Designing a minibinder for a winged helix-turn-helix regulator

The target is a winged helix-turn-helix transcriptional regulator from a Candidatus Aenigmatarchaeota archaeon, possibly just one domain of it. Every structure and binding effect here is computed, not measured.

Target sequence: MEGREKEIILELLSKEKGGLTIQEISRLGKMSRFTATIYIHELLGEGKVVERKIGAYRLFKLKEKKS

Starting binder, 92 residues: DEIERALRNAKNPSRRQLREMLREMRRFVRRQAARLDPASAYIIENLYEDLSEIFHEAAQGGADPQDLLDMLRIIYPAPLRLIRILRKREQQ

The two are predicted to dock like this:
């Protein structure tokens, strides 16, 4: 079950290269804000996701090593 | 563990008691994160802050104490699990 939510988040982020907020991840992934918050931070800790801050907004996107 | 026992045994807690538990949980999580790299510790702090914000919004919105207690039961184990993930990554 835990792996499924992380897969959903990763799939959402792959489609939205500009990133998503936790609220958008919760809505699009059909999971609670708690669940989205927990798993996005786990993905950050695993090095699969990075955070981008734009003013008050916090966007999460897939980590890219191509540049 | 004193916090885990308090969460399990709580009956009819006041909002003040629930806020106190949240503060105690933060202190414990910070102690558990003390040996992490600063970048990893920052991730733990952000997780806890984000979960606490959800708790405070519910409390301000009039959520009853039992719902708030159930939220604490979700909030407490999550940063501890993330600490274990981060420790494993640092050992590589």
């Amino acid at each position: 079950m835990e792996g499924r939510e992380k897969e959903i988040i990763l799939e959402l982020l792959s489609k939205e290269k500009g990133g998503l907020t936790i609220q958008e991840i919760s809505r699009l992934g059909k999971m609670s804000r708690f669940t989205a918050t927990i798993y996005i931070h786990e993905l950050l800790g695993e090095g699969k996701v990075v955070e981008r801050k734009i003013g008050a907004y916090r966007l999460f996107k897939l980590k890219e090593k191509k540049s | 563990d004193e916090i885990e026992r308090a969460l399990r045994n709580a009956k009819n807690p006041s909002r003040r008691q629930l806020r106190e538990m949240l503060r105690e949980m933060r202190r414990f999580v910070r102690r558990q994160a003390a040996r992490l790299d600063p970048a990893s510790a920052y991730i733990i702090e952000n997780l806890y802050e984000d979960l606490s914000e959800i708790f405070h919004e519910a409390a301000q919105g009039g959520a009853d104490p039992q719902d708030l207690l159930d939220m604490l039961r979700i909030i407490y184990p999550a940063p501890l699990r993330l600490i274990r993930i981060l420790r494993k990554r640092e050992q590589q």

The site centers on a target helix running from hydrophobic F34 and I38, past H41, to E42 and G45, with strand residues E51, K53 and R58 nearby. The binder meets it with helices 3 and 4. Each variant is built on the running best and compared with it.

Does changing I to F at position 43, N to D at 46, L to T at 47 and I to A at 74 strengthen the binder's hold? No, predicted binding weakens. Binder F43 spreads from target L44 onto H41 and G45, and D46 gains a salt bridge with target R58. But binder T47 loses target T37, and A74 offers target F34 a smaller side chain. Lost hydrophobic bulk may outweigh the gains.

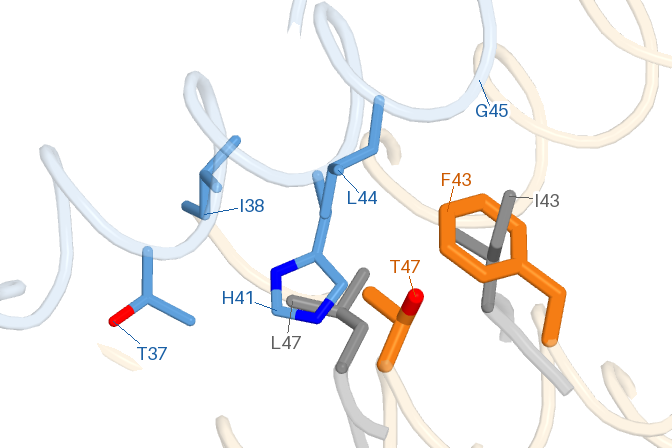
I to F at 43 and L to T at 47 near target T37, H41 and L44, with old side chains gray, new ones orange and target residues blue. The close-ups each come from a single predicted structure, whose polar contacts are dashed; some don't hold up in repeat predictions, and the text doesn't count them.

With N to E at position 46, I to V at 54, A to M at 78 and R to S at 81, is the variant tighter or looser? Much looser, by prediction, with no reliable placement on the target. Serine cannot replace binder R81's salt bridges to target E2 and E42, and valine shortens a side chain that lay against target R33 and F34. Either could contribute.

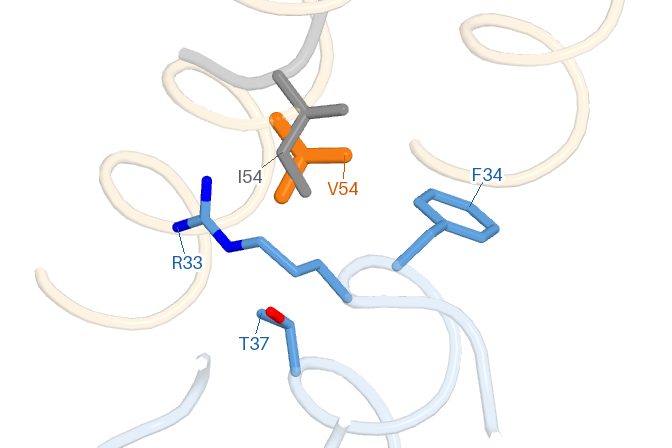
I to V at 54 beside target R33, F34 and T37.

Is a variant with I to Y at position 75 going to bind worse? Yes, it is predicted to. Both side chains rest on target F34, so the contacts do not explain the drop. A bulky, rigid ring may simply fit this spot less well.

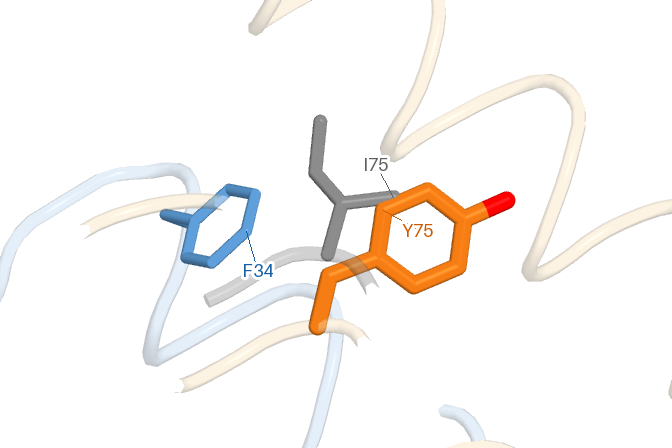
I to Y at 75 beside target F34.

Does N to S at position 46 strengthen the hold? Yes, predicted binding improves greatly, and this becomes the running best. The asparagine only grazed target H41, E51 and R58, whereas serine hydrogen-bonds to H41 and R58. Binder Y42 also gains a hydrogen bond to target E51, while binder I43 reaches target H41 and binder L47 reaches target I38. The short hydroxyl side chain probably lets helix 3 seat more snugly.

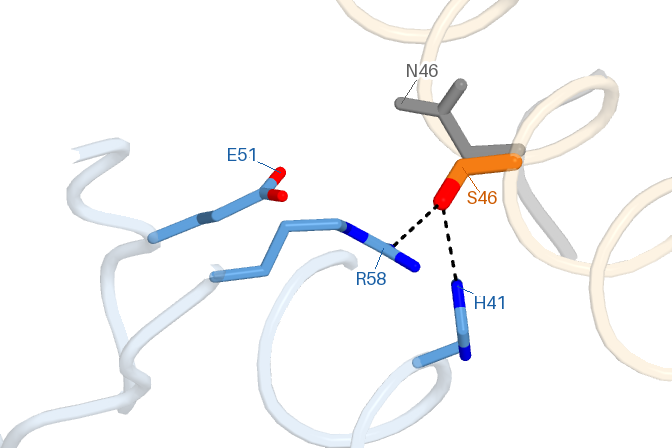
N to S at 46 among target H41, E51 and R58.

Do L to V at position 47, L to T at 82, I to L at 85 and R to L at 89 give a tighter or a looser binder? Far looser in the prediction, which finds no convincing complex. Binder L47 and L82 both lay against target H41, and shortening them may leave gaps. Leucine at 89 also lacks arginine's polar tip, the likely source of a hydrogen bond to the backbone of target G45.

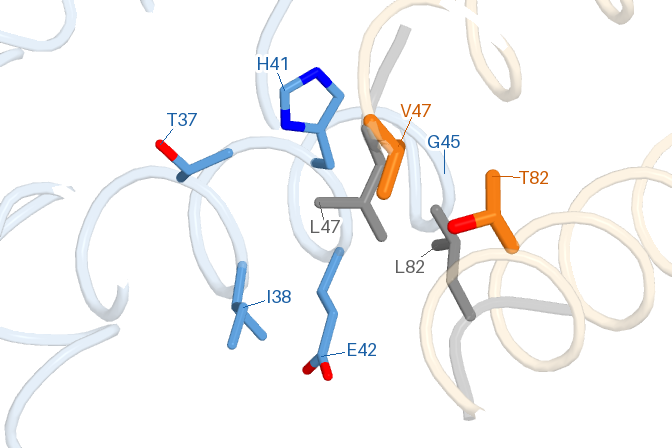
L to V at 47 and L to T at 82 near target I38, H41 and E42.

Will I to K at position 43, L to Q at 47, A to Y at 78 and L to I at 82 make binding worse? Yes, far worse by computation, and the binding arrangement is uncertain. Charged and polar groups replace binder side chains that covered target T37, I38, H41 and L44, while tyrosine may crowd I38 where alanine fitted.

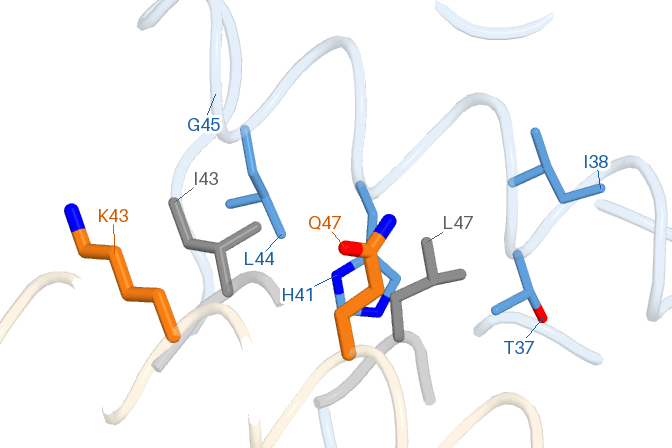
L to Q at 47 and I to K at 43 near target I38, H41 and L44.

Does A to E at position 39 strengthen binding? No, predicted binding stays roughly where it was, and the change is not kept. Neither side chain makes lasting contact with the target, so the added charge presumably has little to act on.

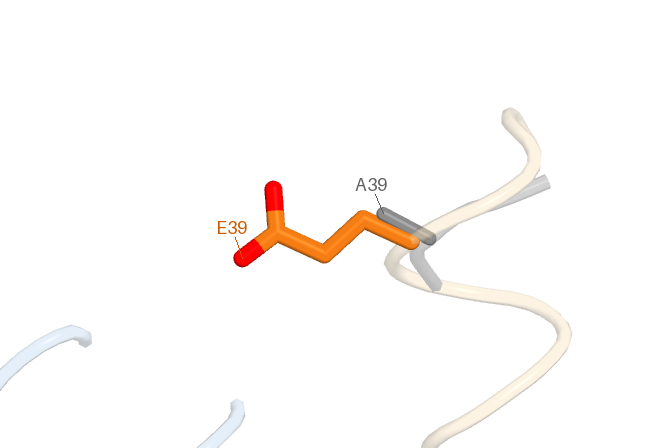
A to E at 39, with no target residue near enough to draw.

With D to E at position 50, I to M at 75, L to M at 82 and I to L at 85, is the binder tighter or looser? The model says much looser. Binder E50 keeps the salt bridge to target R58 but leaves H41 for I22 and T37. Both methionines keep their predecessors' partners, but binder L85 loses target E42, and binder R81 loses its salt bridge to target E2. Keeping the charge at 50 does not keep the geometry, though that may be only part of the cost.

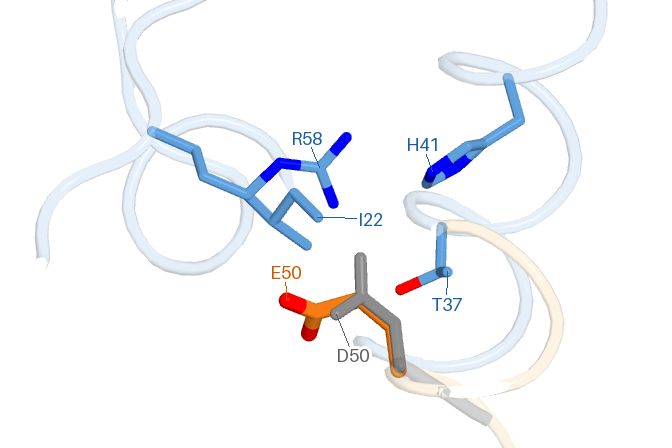
D to E at 50 among target I22, T37, H41 and R58.

Is a variant with I to R at position 43, D to E at 50, L to F at 51 and I to Q at 85 going to bind worse? Yes, predicted binding falls sharply, leaving no trustworthy model of the complex. Binder L51 nestled among target F34, T37 and I38, where a ring may be too large, and positions 43 and 85 give up hydrophobic side chains.

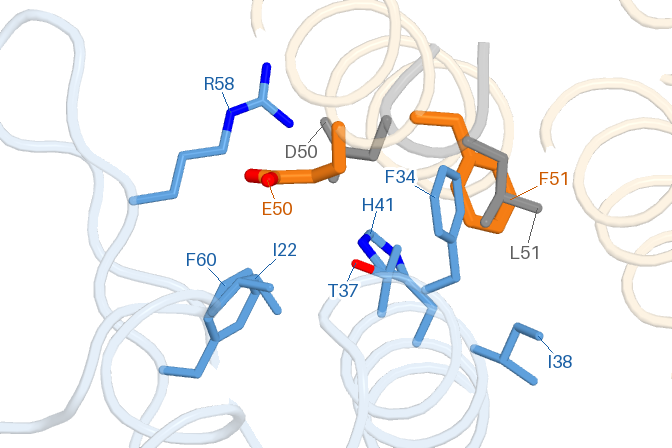
D to E at 50 and L to F at 51 near target F34, I38, H41 and R58.

Do Q to A at position 60, Y to V at 76, R to A at 87 and K to R at 88 strengthen the hold? No, it is predicted to weaken. None of these positions steadily touches the target, yet binder L82 slips off target E42 and binder R89 no longer rests on target G45. The effect seems indirect, and its cause is unclear.

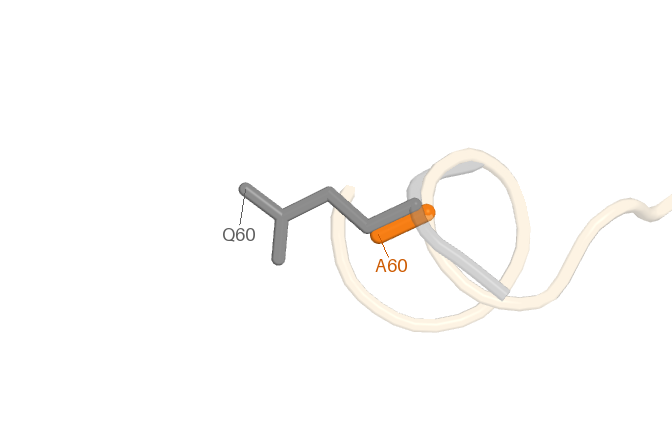
Q to A at 60, with no target residue within drawing range.

Is the variant with I to M at position 75 tighter or looser? Neither; predicted affinity about matches the running best, which stays. Methionine covers target F34 as isoleucine did. Its flexible chain may adapt where tyrosine's ring could not.

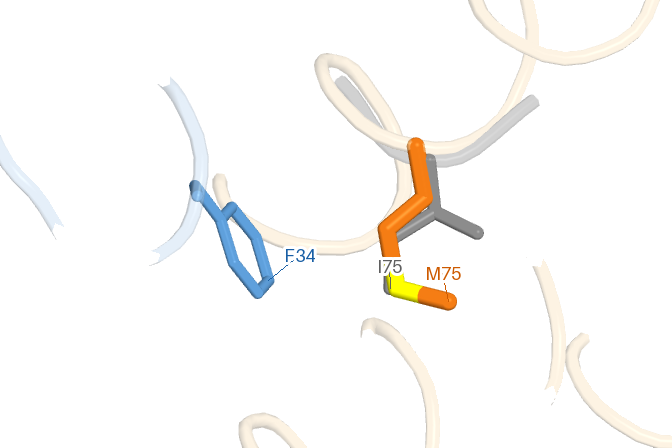
I to M at 75 beside target F34.

Will F to W at position 28, Y to R at 42, I to V at 44 and I to M at 75 make binding worse? No, it is predicted to be about equal, and the running best stands. Binder positions 28 and 44 do not engage the target, and M75 still meets target F34. Binder R42 loses tyrosine's hydrogen bonds to target E51 and K53, suggesting these are dispensable, unless another change compensates.

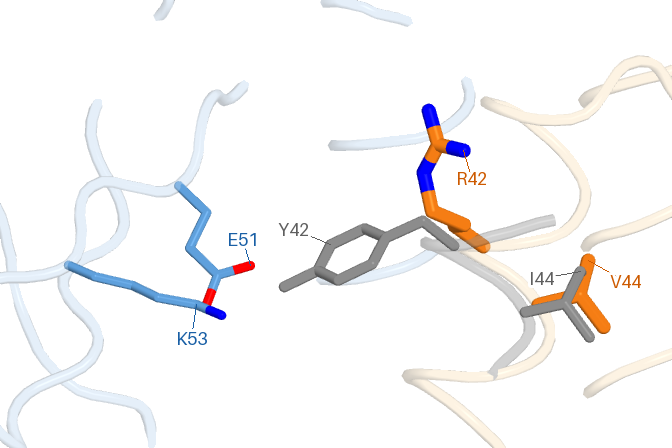
Y to R at 42 and I to V at 44, with target E51 and K53.

Do L to I at position 47, D to Y at 50, I to V at 54 and R to W at 89 strengthen binding? No, predicted binding is far weaker, with no dependable docking. Tyrosine removes the charge that binder D50 paired with target R58. Branching close to the backbone at 47 may also disturb the fit against target T37, I38 and H41.

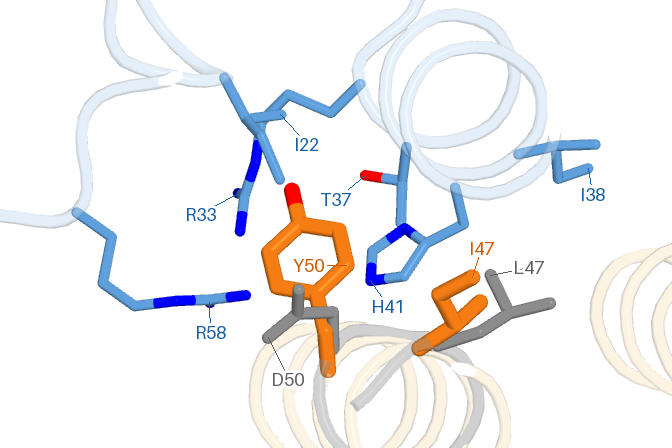
L to I at 47 and D to Y at 50, laid onto the earlier design's pose near target T37, H41 and R58.

With D to S at position 1, D to E at 37, E to L at 45 and S to A at 52, is the variant tighter or looser? Tighter, by prediction, and it becomes the running best. None of these positions holds a steady target contact before or after. Binder I85 gains target G45 and E46, but it did so with A to E at 39 too, without benefit. Leucine and alanine favor helices and might steady helix 3, though no single change can be credited.

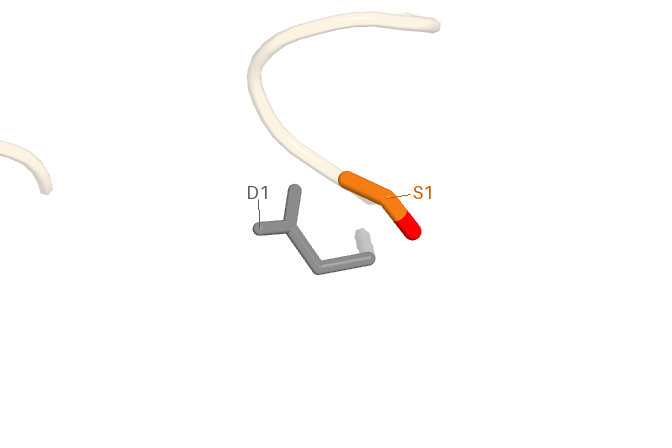
D to S at 1, with no target residue close enough to show.

Is a variant with E to D at position 57, R to Y at 81, L to K at 82 and I to W at 85 going to bind worse? Yes, much worse in the model, which cannot place it with confidence. Tyrosine forfeits binder R81's salt bridges, and aspartate may fall short of target R33, the partner of binder E57. Lysine and tryptophan bring charge and bulk where aliphatic chains lay along target H41, E42 and G45.

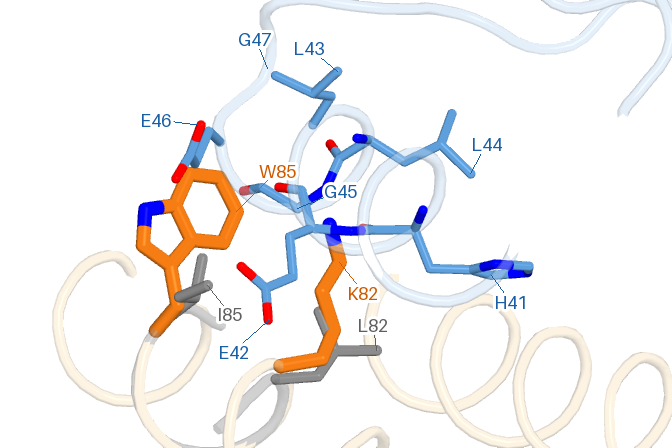
I to W at 85 and L to K at 82, laid onto the earlier design's pose near target H41, E42, G45 and E46.

Do I to L at position 43, L to A at 47, M to Q at 71 and I to V at 75 strengthen the hold? No, predicted binding drops steeply, and no clear binding mode emerges. Alanine removes most of the side chain that covered target T37, I38 and H41, while Q71 and V75 probably offer target F34 a poorer hydrophobic surface.

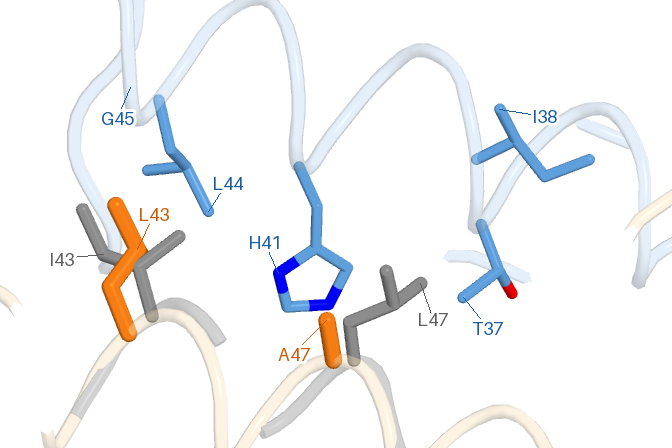
L to A at 47 and I to L at 43 near target T37, I38, H41 and L44.

The best design overall carries N to S at position 46, plus D to S at 1, D to E at 37, E to L at 45 and S to A at 52. It is predicted to bind far better than the start, with a confidently modelled interface.

Final binder: SEIERALRNAKNPSRRQLREMLREMRRFVRRQAARLEPASAYIILSLYEDLAEIFHEAAQGGADPQDLLDMLRIIYPAPLRLIRILRKREQQ

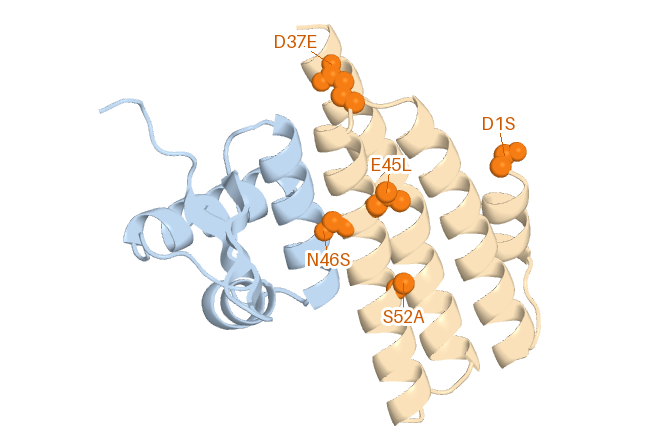
The final complex, with the target pale blue, the binder pale orange and side chains that differ from the start as orange spheres.

What does this target want? The predictions favor serine at binder position 46, hydrogen-bonding to target H41 and R58. They favor aliphatic cover for target F34, T37 and I38, supplied by binder L47, L51, I54, M71, I74, A78 and either isoleucine or methionine at 75. Further along, binder I43, L82, I85 and L86 cover the target from H41 to E46. Around this core, binder D50 pairs with target R58, binder E57 with target R33, and binder R81 with target E2 and E42, while binder R89 bonds to the target backbone.

The predictions disfavor tyrosine at 75, and variants that replace L47, D50 or R81 or make the hydrophobic contacts polar. Apart from the tyrosine, those warnings come from grouped changes, so each position's share remains uncertain.